A tyrosine on one of the target's strands is the landmark of this site, and two helices of the starting binder meet around it. Nearby lie a hydrophobic patch of leucines and a methionine, and loops bearing a histidine and an arginine. The target is a sporulation protein from Bacillota, and the binder is a helical miniprotein of 90 residues.

Target sequence: MARKLSPAERASEIFELPLESFAGVPKLTVTGRSYAVVEHHKGLSLYTKERIEVEGSRVRLCISGTDLSLAAMDREVLILRGEILSAEFE

Starting binder: SEEDEELAKELLYLIKYIEKNAKKELEKAARELLSLLINLLFMVMKRAPEEAFEKTYKKIKEKIKEFDEEIRKKVKKFVKKLKKVYKKRQ

Folding the sequences together gives this model.
């Protein structure tokens, strides 16, 4: 039975890493400079207008900007809005 | 689930209300309160251990004392609903 590989699954095959090494880590998708989707989150550790920190399995995603706020959420996805200036993984 | 989606919509309304209506000198405290509320909802959705849920619940009950009566009433109503949902899912 064949299935399509996600980008993370393909990267794991190329570098000979276990597939699960990429599963469950935060995924950040930024559209323009004002809209970000964070998948695979474990909640927030900081929520300010200038900085939002999102916990993941083994990393923390740190988003910096101005007037940052939560626009939507569910169990797996956070949608952030505001002026996004940078993102770092710690 | 439909219940989780409704809870998320209620939280987003509350986030917008508090961000708009908290006194300027309480802006940092309001963001701290919102971080606690966001994380409490995540704990309901993910069925976190009772000790973690109760710890955050108690922090919210103490934190809201810094705010005016209208914010306190809205937050109390929401977290009481979250506690009922959390207990039912245990």
């Amino acid at each position: 039975m064949a299935r399509k590989l996600s980008p993370a699954e393909r990267a794991s095959e190329i570098f000979e890493l276990p597939l699960e090494s990429f599963a469950g880590v935060p995924k950040l998708t930024v559209t323009g400079r004002s809209y970000a989707v964070v998948e695979h989150h474990k909640g927030l550790s900081l929520y300010t207008k200038e900085r939002i920190e999102v916990e993941g399995s083994r990393v923390r995603l740190c988003i910096s900007g101005t007037d940052l706020s939560l626009a939507a959420m569910d169990r797996e996805v956070l949608i952030l809005r505001g002026e996004i200036l940078s993102a770092e993984f710690e | 689930s439909e219940e989780d989606e409704e809870l998320a919509k209620e939280l987003l309304y509350l986030i917008k209300y508090i961000e708009k209506n908290a006194k300027k000198e309480l802006e940092k405290a309001a963001r701290e309160l919102l971080s606690l509320l966001i994380n409490l909802l995540f704990m309901v959705m993910k069925r976190a251990p009772e000790e973690a849920f109760e710890k955050t619940y108690k922090k919210i009950k103490e934190k809201i004392k810094e705010f005016d009566e209208e914010i306190r009433k809205k937050v109390k109503k929401f977290v009481k609903k979250l506690k009922k949902v959390y207990k039912k899912r245990q």

Every structure here, like every gain, loss or tie, is a computational estimate rather than a measurement. Each variant mutates the template, meaning the best binder so far, and is compared with it.

## Variant 1: N39M

On the binder's second helix, N39 rests against target L44 and hydrogen bonds to its backbone. With methionine here, the design is predicted to bind worse. M39 only grazes target L44 and S45, and its side chain cannot make that hydrogen bond, which probably accounts for the loss.

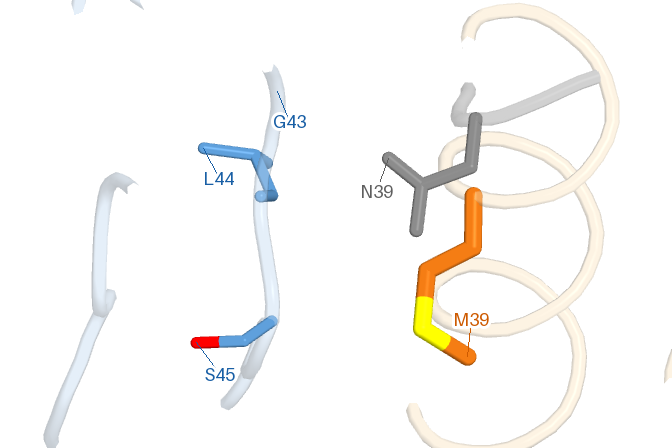
N39M beside target G43, L44 and S45, with the old side chain in gray, the new one in orange and target residues in blue. In every panel, a dashed line is a polar contact in that particular model; the text counts only contacts that most of the models share.

## Variant 2: L41A

Binder L41, also on helix 2, leans on target M73. Trimming it to alanine is predicted to improve binding, and this becomes the template. A41 makes no lasting contact, but binder F42 now reaches target R75. Removing bulk may let the neighbors settle more comfortably.

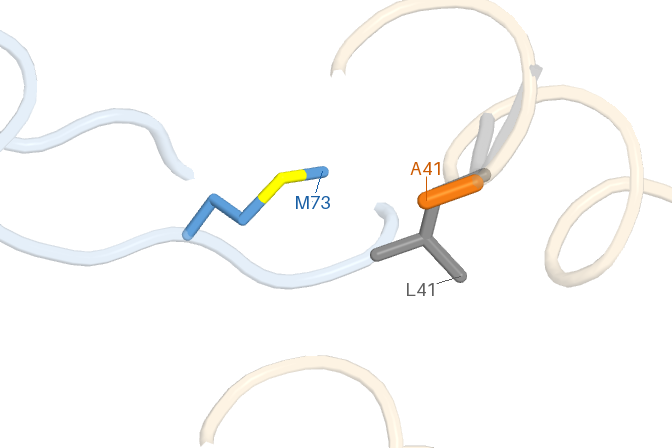
L41A next to target M73.

## Variant 3: R31Y+K46R

Binder R31 lies along target Y47, T48 and K49 and hydrogen bonds to the backbone of T48 and L68. Farther along helix 2, K46 touches target R75. The double mutant is expected to be a stronger binder, and both mutations carry forward.

Y31 sits against target Y47 and T48. R46 hydrogen bonds to the backbone of target H41 and R75, and the backbone of binder M45 also bonds to R75. These bonds may outweigh those lost, though this variant alone cannot separate the two mutations.

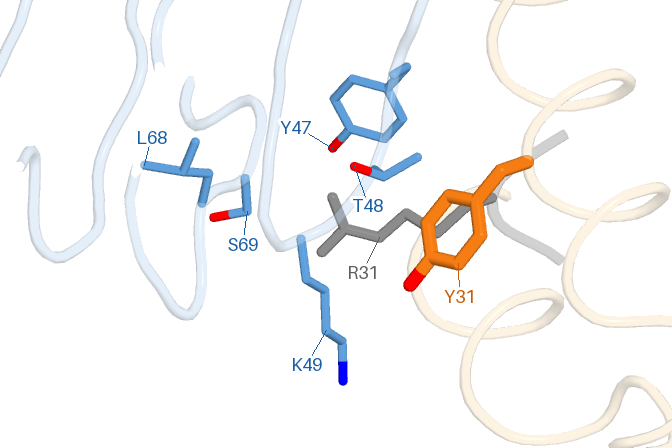
R31Y among target Y47, T48, K49 and L68.

## Variant 4: R46K

Restoring lysine removes the arginine that bonds to target H41 and R75, while binder Y31 stays. By the model, this variant is less likely to bind. K46 still touches target R75, but its hydrogen bonds are gone, as is the one from binder M45. Arginine therefore helps in its own right, probably by gripping the loop backbone, and the template keeps it.

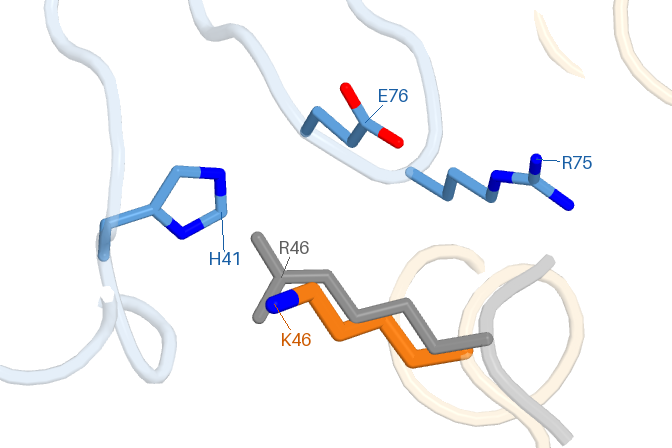
R46K near target H41, R75 and E76.

## Variant 5: S35V

The binder's small, polar S35 only brushes the target stretch from L44 to Y47. The valine version is predicted to bind better and takes over as the template. V35 fits against that whole stretch, suggesting that a larger, nonpolar side chain fills space that serine leaves open.

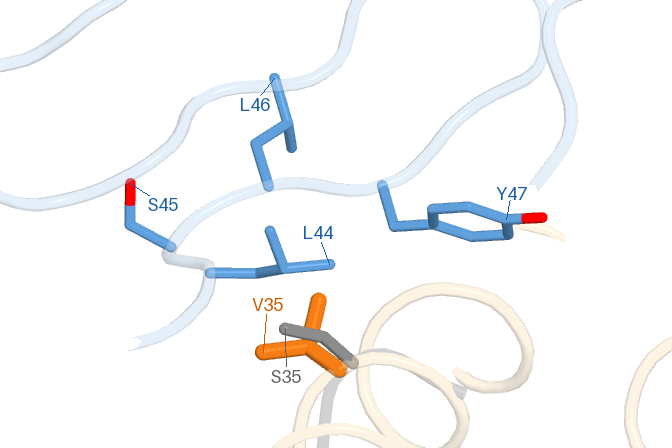
S35V facing target L44, S45, L46 and Y47.

## Variant 6: F42W

Binder F42 nestles among target H41, M73 and L78. Tryptophan leaves predicted binding about the same, so phenylalanine stays. The larger ring gives up target L78, adds K42, G43 and R75, and hydrogen bonds to the R75 backbone. Binder R46 loses its own bond to that backbone, so the changes may cancel.

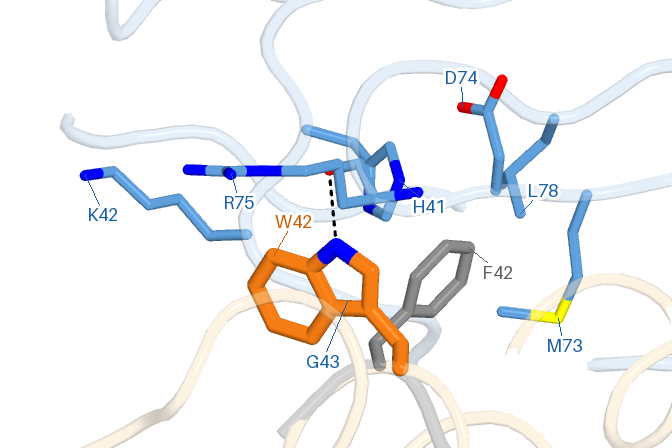
F42W surrounded by target H41, K42, G43, M73, R75 and L78.

## Variant 7: V35M

Methionine replaces the binder valine that covers target L44 through Y47. The result is expected to bind about as well, and the template is unchanged. M35 touches the same residues, so its extra length seems to offer little.

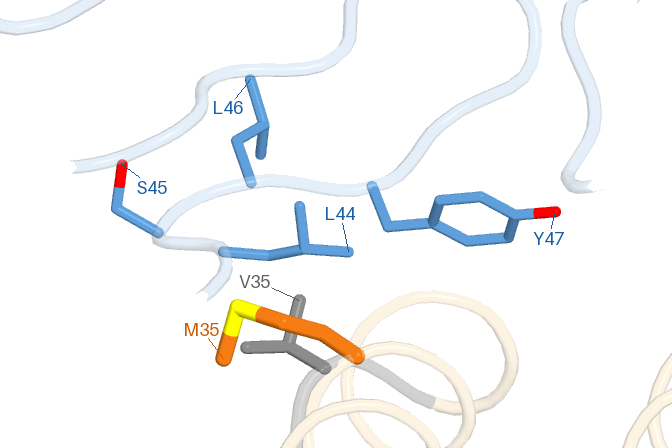
V35M along target L44 to Y47.

## Variant 8: E19Y

On the binder's first helix, E19 makes only glancing contact with target Y47 and K49 in the template. Tyrosine here is predicted to impair binding severely. Y19 actually presses more closely on both residues, so added contact is no guarantee of a gain. Perhaps the ring is too bulky, or the negative charge near target K49 is missed.

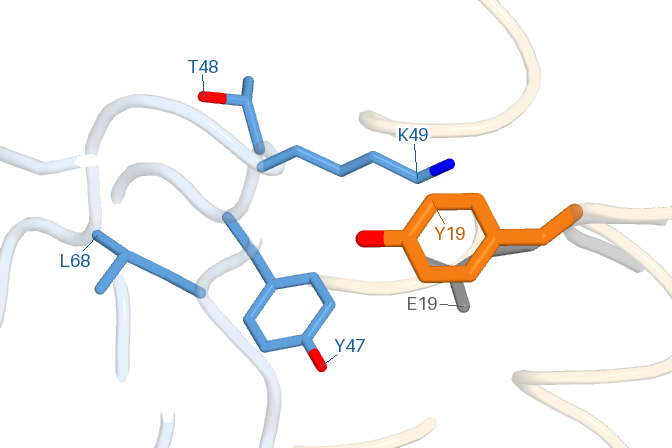
E19Y beside target Y47, T48 and K49.

## Variant 9: I15Y+F42W

Binder I15 rests on target Y47, while binder F42 contacts target H41, M73 and L78. With both enlarged, the design is expected to be a much weaker binder.

Y15 hydrogen bonds to target Y47, W42 repeats its earlier contacts, and binder R47 ends up near the like charge of target R75. Since F42W alone is neutral, suspicion falls on tyrosine at position 15, or on the combination. Neither mutation is kept.

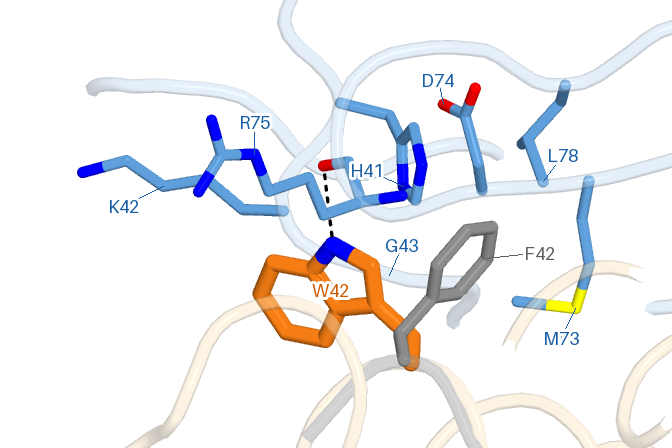
The F42W half of the pair, with target H41, M73, R75 and L78.

## Variant 10: Y31Q

The ring of binder Y31 lies against target Y47 and T48. Swapping it for glutamine makes little difference to predicted binding, and tyrosine remains. Q31 keeps only the T48 contact, which suggests that the ring's contact with target Y47 is dispensable.

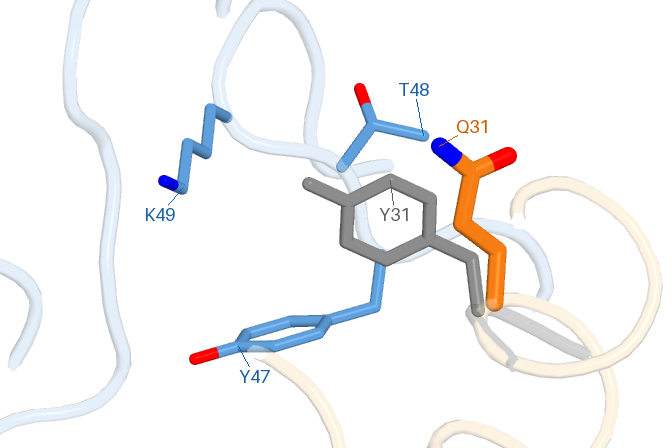
Y31Q next to target Y47, T48 and K49.

## Variant 11: Y31R+K61E

Binder Y31, on target Y47 and T48, reverts to arginine, while K61 on helix 3, which has no lasting target contact, reverses its charge. The model finds this pair about as likely to bind as the template, which stands.

R31 touches target T48 and bonds to the Y47 backbone, and E61 stays out of the interface. Position 31 again looks tolerant, hinting that K46R supplies most of the gain in variant 3.

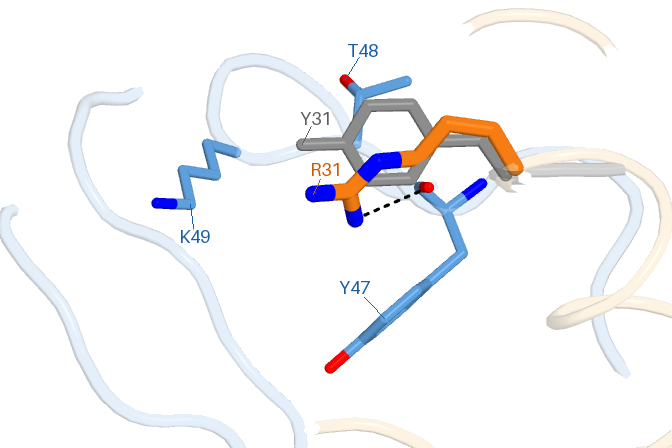
Y31R beside target Y47, T48 and K49.

## Variant 12: E19F

Phenylalanine takes the place of binder E19, at the fringe of target Y47 and K49. This variant is predicted to bind far worse. F19 lies against target Y47, a contact that does not itself explain the drop. Both aromatic replacements fare badly, so ring bulk or lost charge is a likelier cause than tyrosine's hydroxyl.

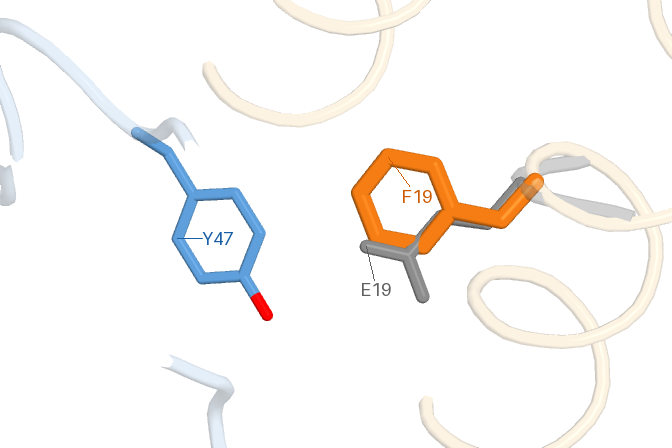
E19F near target Y47, with the old binder superimposed on the new pose.

## Variant 13: V35L

Binder V35, seated on target L44 through Y47, becomes leucine. Predicted binding holds steady, and valine is retained. L35 covers the same stretch as valine and methionine do, so nonpolar coverage appears to matter more than exact shape.

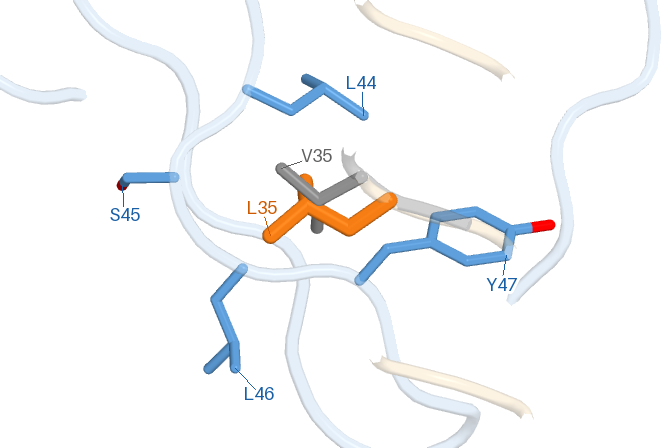
V35L against target L44 to Y47.

## Variant 14: R46N

Binder R46 contacts target H41 and R75 and hydrogen bonds to both. With the shorter asparagine, the design is expected to bind about equally well, leaving the template as it is. N46 loses target H41 but still bonds to the R75 backbone. Arginine and asparagine share that bond and lysine lacks it, so it may matter more than positive charge.

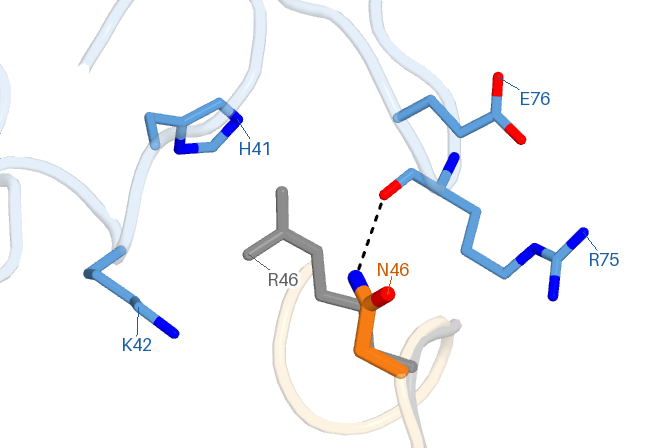
R46N among target H41, K42, R75 and E76.

## Variant 15: L12A

On helix 1, binder L12 sits against target L70 and A71. Cutting it back to alanine is predicted to impair binding, so leucine stays. A12 no longer holds contact with the target, and binder L11 loses touch with target M73. Binder I15 picks up target L70, but apparently cannot make up for the lost hydrophobic packing.

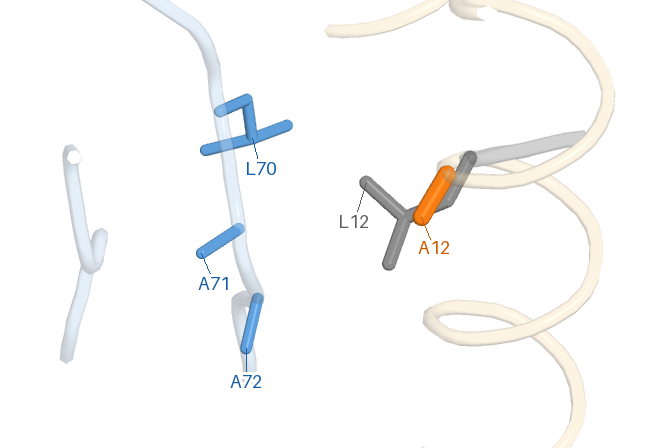
L12A opposite target L70, A71 and A72.

## Variant 16: I15M

Binder I15, which touches target Y47, changes to methionine. The model sees no real change in the likelihood of binding, and isoleucine is kept. M15 reaches target L70 as well as Y47, so a flexible nonpolar chain seems an adequate substitute with no clear advantage.

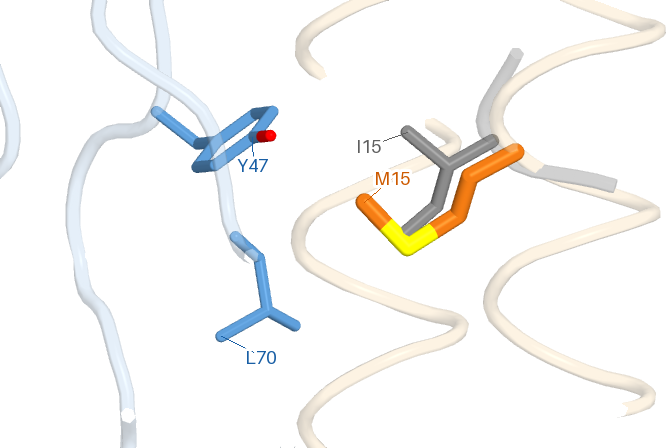
I15M with target Y47 and L70.

## What this target wants

The best design is variant 5, which carries R31Y+S35V+L41A+K46R. It is predicted to bind far better than the start, and its interface is modelled with confidence.

Final binder: SEEDEELAKELLYLIKYIEKNAKKELEKAAYELLVLLINLAFMVMRRAPEEAFEKTYKKIKEKIKEFDEEIRKKVKKFVKKLKKVYKKRQ

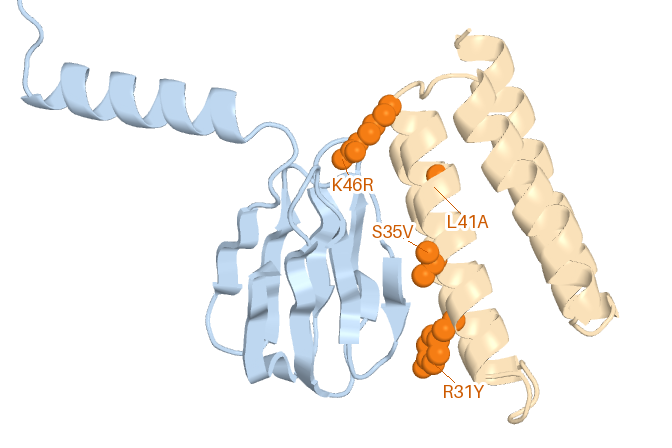
The whole final complex, with the target in pale blue, the binder in pale orange and side chains that differ from the start as orange spheres.

The predictions favor a largely nonpolar face on helix 2. Binder L34, V35 and I38 cover the region around target Y47, while binder F42 and M45 meet target M73 and the nearby loops. Position 35 does best with a hydrophobic side chain, whether valine, leucine or methionine, and position 42 accepts phenylalanine or tryptophan. Helix 1 adds leucine at 12, against target L70 and A71, and isoleucine or methionine at 15.

The model also favors polar side chains that bond to the target's loop backbone: asparagine at 39 for target L44, and arginine or asparagine at 46 for target R75. Position 31 is permissive, and position 41 prefers alanine to leucine.

The changes to avoid, by these predictions, are an aromatic ring in place of binder E19, the I15Y+F42W pair, shrinking binder L12, and side chains at 39 or 46 that give up the hydrogen bonds to the target's backbone.